# Fitting a minibinder to ribosomal protein bS6

How does a small protein cover a surface where greasy and charged side chains lie side by side? That is the problem posed by small ribosomal subunit protein bS6 from Chloroflexota. Its strands display valine, isoleucine and leucine among glutamate and arginine, whose charges are costly to remove from water.

Target sequence: MRTYEVVYIVQSDLDEEALTAFSERIQNVITANGGEIVKVDSMGRRRLAYPIQKRQAGYYMLMHARMERPAILEMERALRLSEDVLRYIVVRLDEVEPVEESVGEPVEEPFEAPVIEEPEESSEVAEEE

Starting binder, 78 residues: MEELKKYLREREEEEKALLVYNEITGYYRFYFMVDEEDIEKRFGKKIPNPGAMYAVGGAKTKEEIIEKAAELLNKILQ

In silico complex, binder last:
Amino acid sequence: MRTYEVVYIVQSDLDEEALTAFSERIQNVITANGGEIVKVDSMGRRRLAYPIQKRQAGYYMLMHARMERPAILEMERALRLSEDVLRYIVVRLDEVEPVEESVGEPVEEPFEAPVIEEPEESSEVAEEE
Amino acid sequence: MEELKKYLREREEEEKALLVYNEITGYYRFYFMVDEEDIEKRFGKKIPNPGAMYAVGGAKTKEEIIEKAAELLNKILQ
Repeated sequence: MRTYEVVYIVQSDLDEEALTAFSERIQNVITANGGEIVKVDSMGRRRLAYPIQKRQAGYYMLMHARMERPAILEMERALRLSEDVLRYIVVRLDEVEPVEESVGEPVEEPFEAPVIEEPEESSEVAEEE
Repeated sequence: MEELKKYLREREEEEKALLVYNEITGYYRFYFMVDEEDIEKRFGKKIPNPGAMYAVGGAKTKEEIIEKAAELLNKILQ
């Protein structure tokens, strides 16, 4: 099981109660599929580099979770199906076994955001068959 | 290259990118997206995958992480 850093951007129109409920739902998807939540941080409301779905800002959420592939896939599916998620990225954190010290993290390869950039239709349309 | 670093510094300074510091490892990770129109206007290049979010890591200073991000962006624009 590996540790992942997940960053996702939620549309800024959600209130704190809705944001908290969404975060808990994502965490439950992870734990229901054998994952473990390490940390969850709200990085706050930030301006977007460019408008997404005509929005100028979003809430950035950061999460560390230990996951195997099934949990990753179900988490990604939940993020893609949500109308409130503008973008997300999943980054694997490299860890050197056995000591508490860290070695330099490798340069992360670019991770493409999923097709959420399309207005609301994504590859999930194929499941309507 | 220096113009790519300037672009990325501007994004970080305007809080249009996310800089994360891991207190346990002492390393930064930098998440950014690029505005296709802005890149084309500034650099005359097109982005092969518009809408992607990028991440770089493995740097102990903000200047170093910006340099790594610029190197990645430079490869993307090639």

All structures and outcomes here are computed predictions about the interface, with none measured in the laboratory. Each step mutates the parent sequence, meaning the best binder so far, and is compared with it. Mutations carry forward only where stated.

## The binder's loops

Step 1. Binder loop residue N49 has no lasting target contact. For binding, is N to Q at position 49 an upgrade or a downgrade?

Prediction: Neither; a sideways move. The binder shifts, and its G51 backbone gains a hydrogen bond to target Y50. Q49 stays unengaged, which may explain the tolerance.

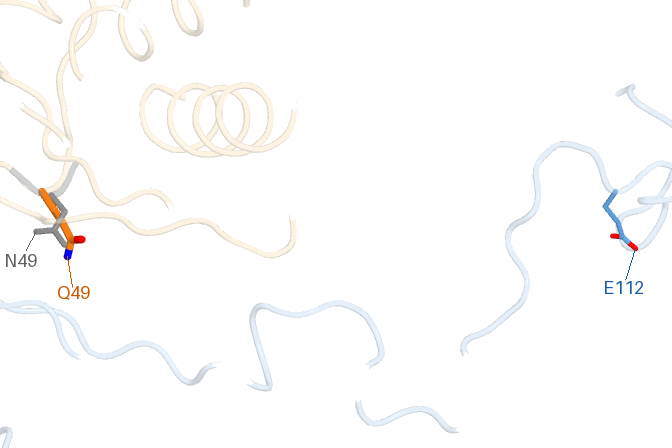
N to Q at position 49 with target E112, showing the old side chain gray, the new orange and the target blue. Throughout, dashed lines are the polar contacts of just the one model drawn; the discussion ignores those that don't recur across predictions.

Step 2. Binder loop residue I24 has no regular partner, while loop residue G51 hydrogen-bonds through its backbone to target R87. Do I to K at position 24 and G to K at position 51 together improve or worsen binding?

Prediction: They improve it, and both join the parent sequence. The pose changes, and K51 keeps the bond while also resting against R87. K24 remains free. The added packing may help, but neither mutation is tested alone.

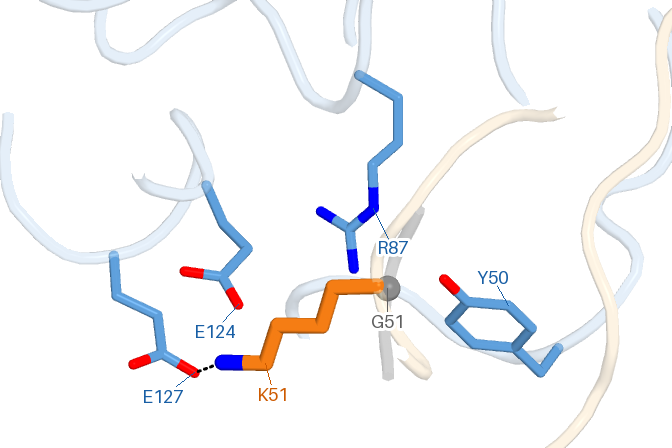
G to K at position 51, with target Y50 and R87.

## The binder's strands

Step 3. On the binder's third strand, A55 grazes target I89 and V91, and G57 has no steady partner. Do A to L at position 55 and G to Y at position 57 strengthen, weaken or preserve binding?

Prediction: They weaken it, by this estimate. L55 meets target V91, while Y57 lies against target V96, P110 and F111 and hydrogen-bonds to the E109 backbone. The binder moves, perhaps displaced by the extra bulk.

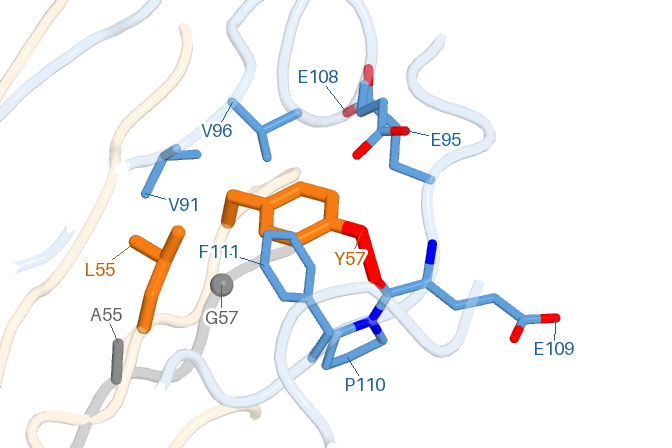
A to L at position 55 and G to Y at position 57, with target V91, V96 and F111.

Step 4. R29, on the binder's second strand, forms a salt bridge with target E5 and touches target L93. Does R to S at position 29 give a tighter hold?

Prediction: Seemingly not; the grip loosens greatly. No reliable bound arrangement emerges, probably because serine lacks the reach and charge to pair with E5.

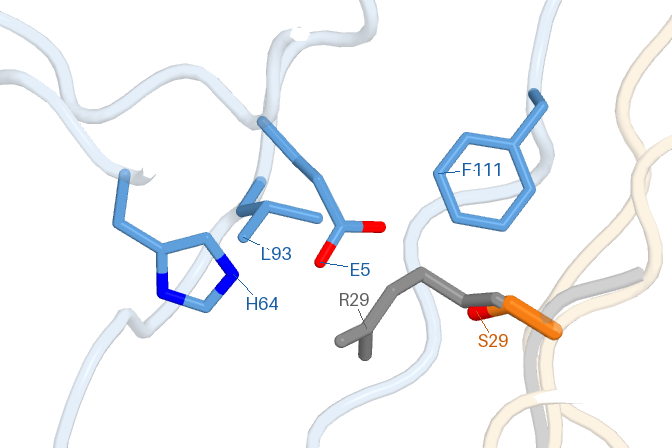
R to S at position 29, overlaid on the parent pose with target E5 and L93.

Step 5. Y54, on the binder's third strand, brushes target I89. Is Y to V at position 54 an upgrade over the parent sequence?

Prediction: No, it's a downgrade. V54 skims target I89 and S102, binder M33 gains target A49, and the binder's K51 backbone bonds to target Y50. These contacts leave the decline unexplained.

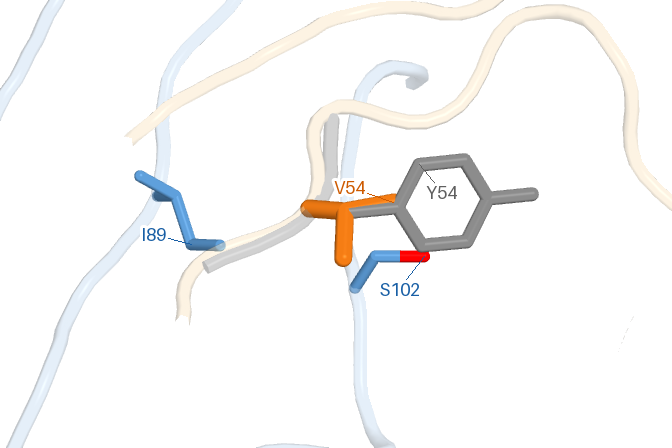
Y to V at position 54, with target I89 and S102.

Step 6. Neighboring binder residue V56 has no persistent target contact. Is V to F at position 56 at least as good as the parent sequence?

Prediction: No, it falls short. F56 reaches target E101, and the backbones of binder E15 and target R47 form a hydrogen bond. A greasy ring may be a poor partner for glutamate.

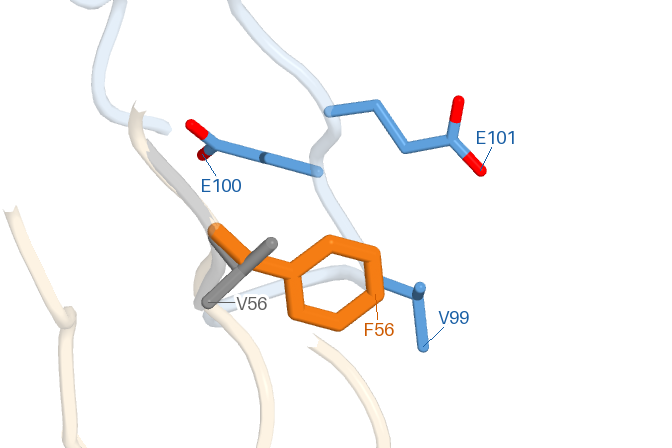
V to F at position 56, with target V99, E100 and E101.

Step 7. L18, on the binder's first strand, sits against target V7, M43, R46 and Y60. Is L to P at position 18 an upgrade or a downgrade?

Prediction: Neither; it comes out about level. Proline retains M43 and Y60. As the binder resettles, its K16 trades target R47, L48 and A49 for packing and a backbone hydrogen bond with R46, and its E15 picks up A49. Gains may offset losses.

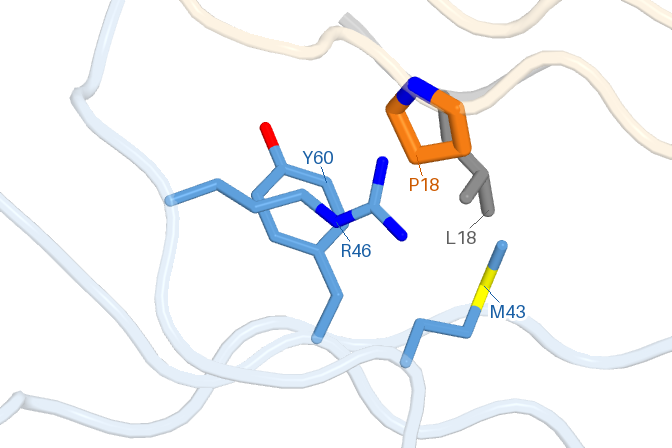
L to P at position 18, with target M43, R46 and Y60.

## Around target I9 and E5

Step 8. Binder loop residue M33 nestles among target I9, Y50, I52 and R87. Does M to F at position 33 improve or worsen binding?

Prediction: It worsens it. The ring adds target L48 and A49 but loses R87. Flexible methionine probably fits this patch better than a rigid ring does.

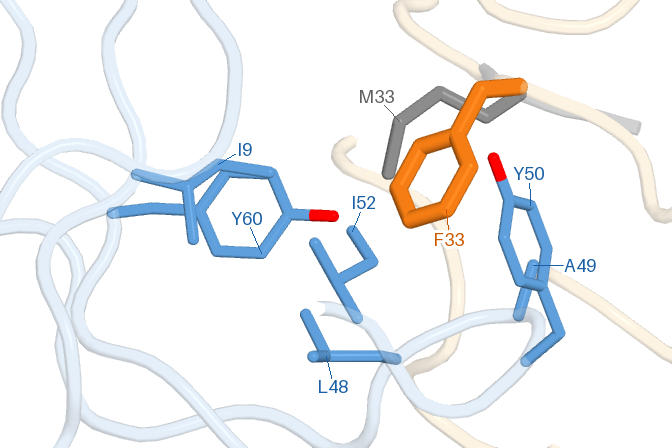
M to F at position 33, with target I9, L48, Y50 and I52.

Step 9. Binder R29 pairs with target E5 beside L93. Does R to Y at position 29 strengthen, weaken or preserve binding?

Prediction: It weakens it sharply, by this estimate. The binder cannot be placed with confidence, suggesting that size is no substitute for positive charge.

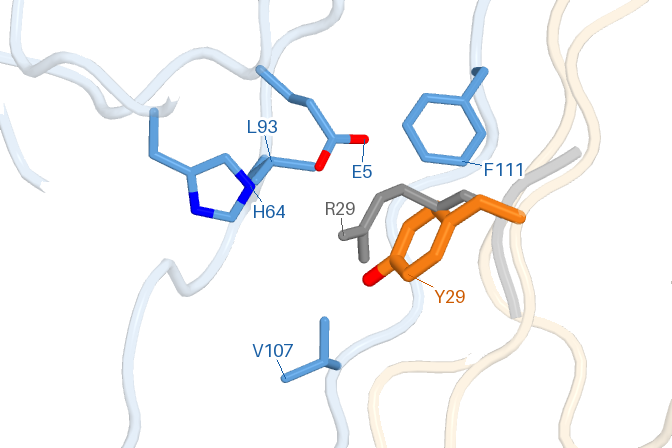
R to Y at position 29, overlaid on the parent pose with target E5 and L93.

Step 10. Y31, on the binder's second strand, hydrogen-bonds to target E5 and covers target V7, I89 and V91. Does Y to F at position 31 tighten the hold?

Prediction: Seemingly not; the grip becomes far looser, with no trustworthy pose. Only the hydroxyl is removed, so its bond to E5 is likely crucial.

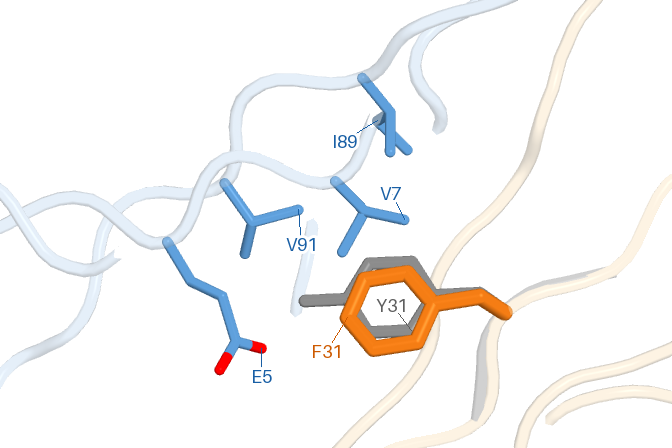
Y to F at position 31, overlaid on the parent pose with target E5, V7, I89 and V91.

## The binder's first helix and sheet

Step 11. R11, in the binder's first helix, makes no sustained target contact. Is R to N at position 11 an upgrade over the parent sequence?

Prediction: Yes, it's an upgrade, and it carries forward. N11 only brushes target A49, too little to explain the gain. Removing a positive charge might ease repulsion from target arginines.

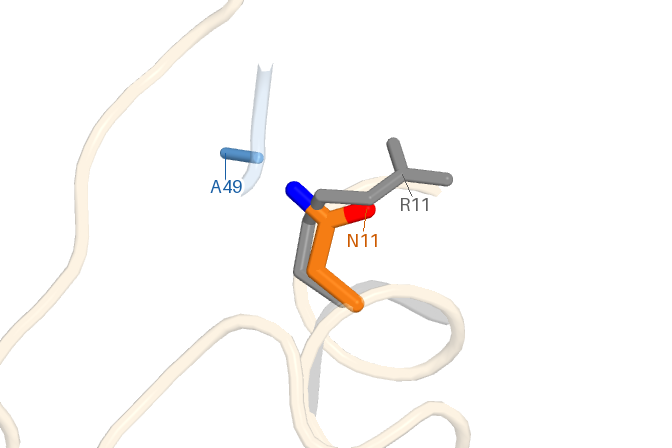
R to N at position 11, with target A49.

Step 12. Binder loop residue K16 lies along target R47, L48 and A49, while binder Y31 bonds to target E5 and covers its nonpolar neighbors. Do K to H at position 16 and Y to N at position 31 at least match the parent sequence?

Prediction: No, the pair falls far short. No dependable pose emerges. Losing tyrosine could suffice, given step 10, so the effect of histidine is unknown.

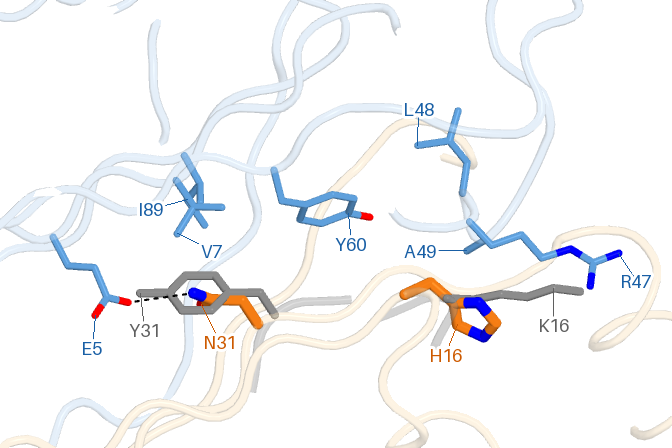
K to H at position 16 and Y to N at position 31, with target E5, V7 and R47.

Step 13. Y27, on the binder's second strand, has no consistent target partner. Is Y to V at position 27 an upgrade or a downgrade?

Prediction: A large downgrade, leaving the binder's placement uncertain. The contacts offer no explanation, though the ring may support the binder's own fold.

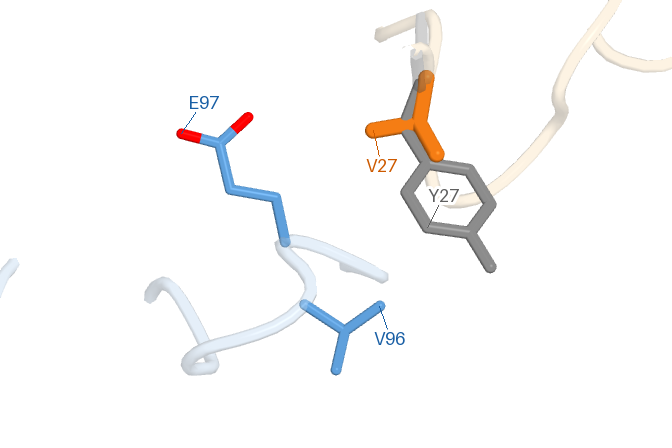
Y to V at position 27, overlaid on the parent pose with target V96 and E97.

Step 14. E14, in the binder's first helix, grazes target R47, and binder A55 skims target I89, V91 and E101. Do E to I at position 14 and A to V at position 55 improve or worsen binding?

Prediction: They worsen it greatly. I14 still grazes R47, V55 presses on I89 and V91, and the pose changes. Crowding at 55 would also fit step 3, but neither step isolates it.

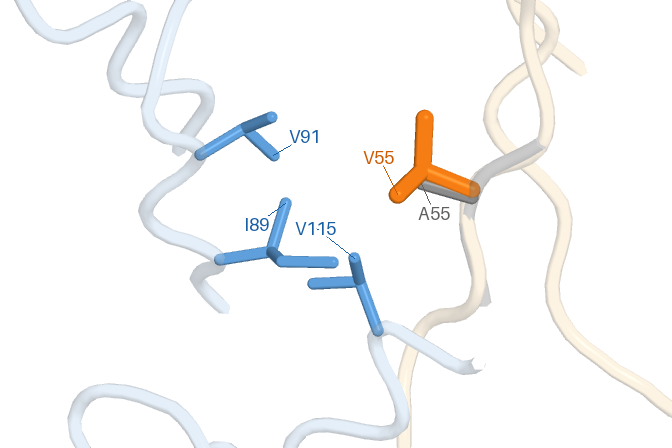
A to V at position 55, with target I89 and V91.

Step 15. V20, on the binder's first strand, leans on target L62. Does V to N at position 20 strengthen, weaken or preserve binding?

Prediction: It preserves it, by this estimate. Asparagine also meets L62, so modest size may matter more here than greasiness. The parent sequence keeps valine.

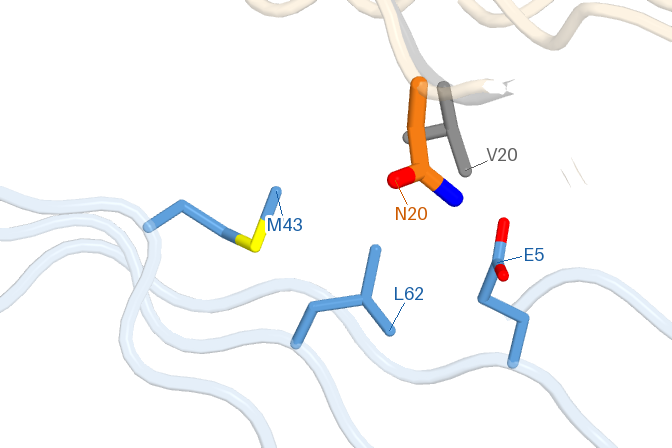
V to N at position 20, with target E5, M43 and L62.

Step 16. Binder R29 still makes its salt bridge to target E5. Does R to N at position 29 hold the target more tightly?

Prediction: Seemingly not; the grip slackens severely. N29 hydrogen-bonds to E5 in an altered pose, but a neutral bond apparently cannot replace the charge pair.

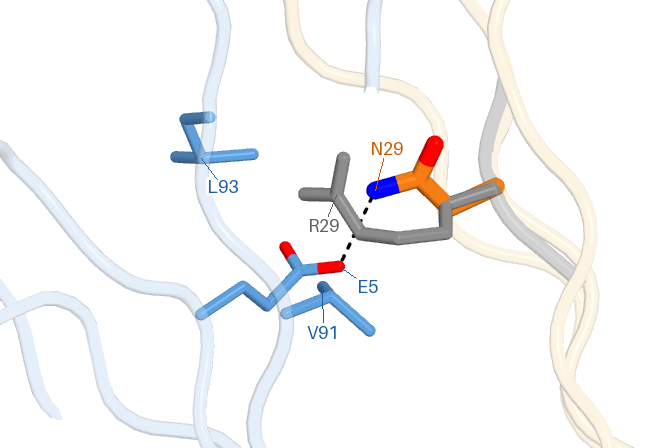
R to N at position 29, with target E5, V91 and L93.

## The loop facing target Y50

Step 17. Binder loop residue D35 rests on target Y50, and L72, in the binder's third helix, brushes target S102. Are D to M at position 35 and L to R at position 72 an upgrade?

Prediction: No, they are a steep downgrade. The binder repositions, with M35 on Y50 and R72 grazing target F111 and I116. Arginine might disturb the helix's packing, but either mutation could be responsible.

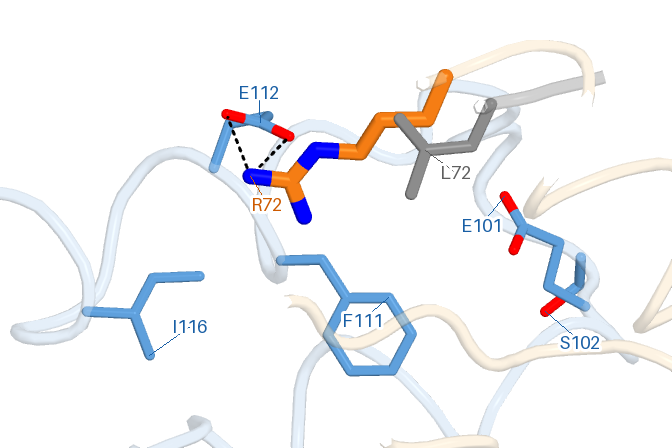
L to R at position 72, with target S102, F111 and I116.

Step 18. Binder M33 contacts target I9, Y50, I52 and R87. With the parent sequence as the bar, does M to N at position 33 clear it?

Prediction: No, it misses by a wide margin. The pose moves, and N33 only skims target I9, A49, Y50, Y60 and R87. It is probably too short and polar for this patch.

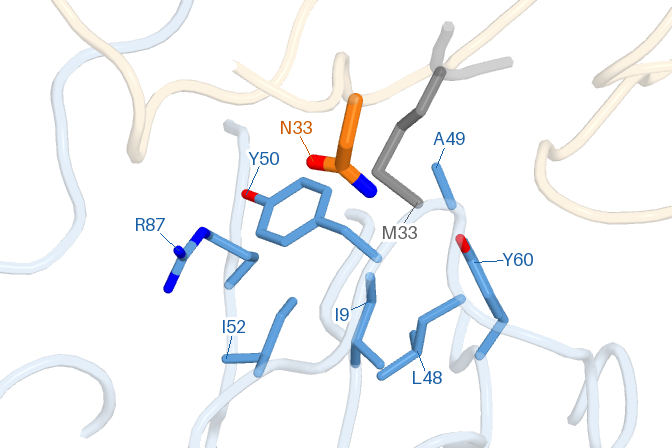
M to N at position 33, with target I9, Y50, I52 and R87.

Step 19. Binder D35 lies against target Y50. Is D to S at position 35 an upgrade or a downgrade?

Prediction: An upgrade, and it is kept. Serine lightly touches target A49 and Y50 as the binder shifts. A small, neutral side chain may sit beside the ring more easily than a water-loving carboxylate.

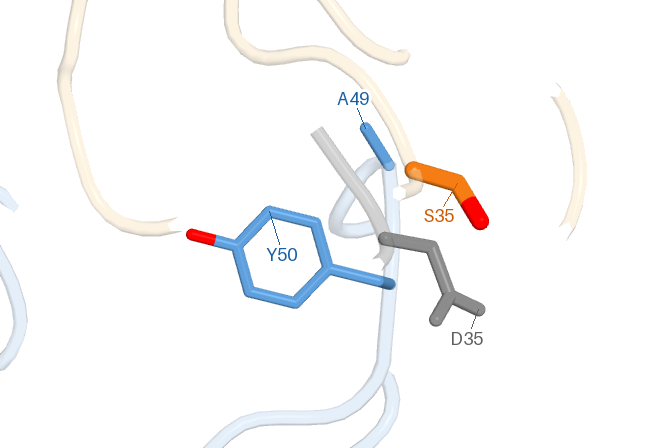
D to S at position 35, with target A49 and Y50.

## The whole interface

The best design, predicted to bind far better than the start, combines R to N at position 11, I to K at position 24, D to S at position 35 and G to K at position 51. Its interface is modelled with confidence.

Final sequence: MEELKKYLRENEEEEKALLVYNEKTGYYRFYFMVSEEDIEKRFGKKIPNPKAMYAVGGAKTKEEIIEKAAELLNKILQ

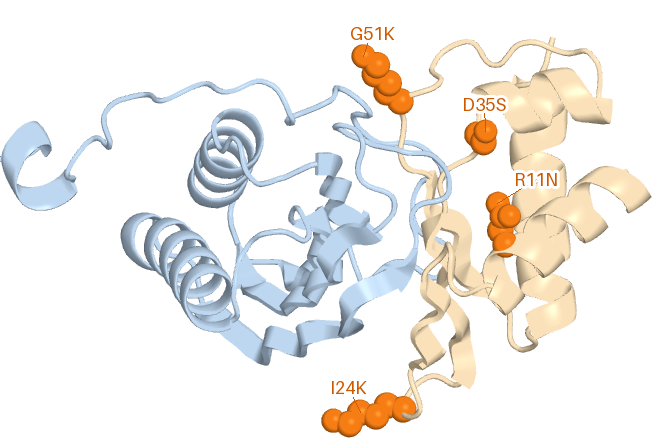
The final complex, with the target pale blue, the binder pale orange and mutated side chains as orange spheres.

The predictions favor a binder that meets target E5 with both a long, positive arginine at 29 and a tyrosine hydroxyl at 31, whose ring covers target V7, I89 and V91. They also favor flexible, nonpolar methionine at 33, against target I9, Y50 and I52. Binder K16, L18, V20 and M53 extend the packing, with proline tolerated at 18 and asparagine at 20, while the backbones of binder A17 and K51 bond to target R46 and R87, respectively.

At the margins, the predictions prefer neutral asparagine at 11, small serine at 35, and lysines at 24 and 51 taken together. They argue against removing the charge at 29 or the hydroxyl at 31, putting a rigid ring or short polar group at 33, and trading tyrosine for valine at 27 or 54. More tentatively, they discourage extra bulk at binder positions 55 to 57, where added contacts accompany weaker predicted binding.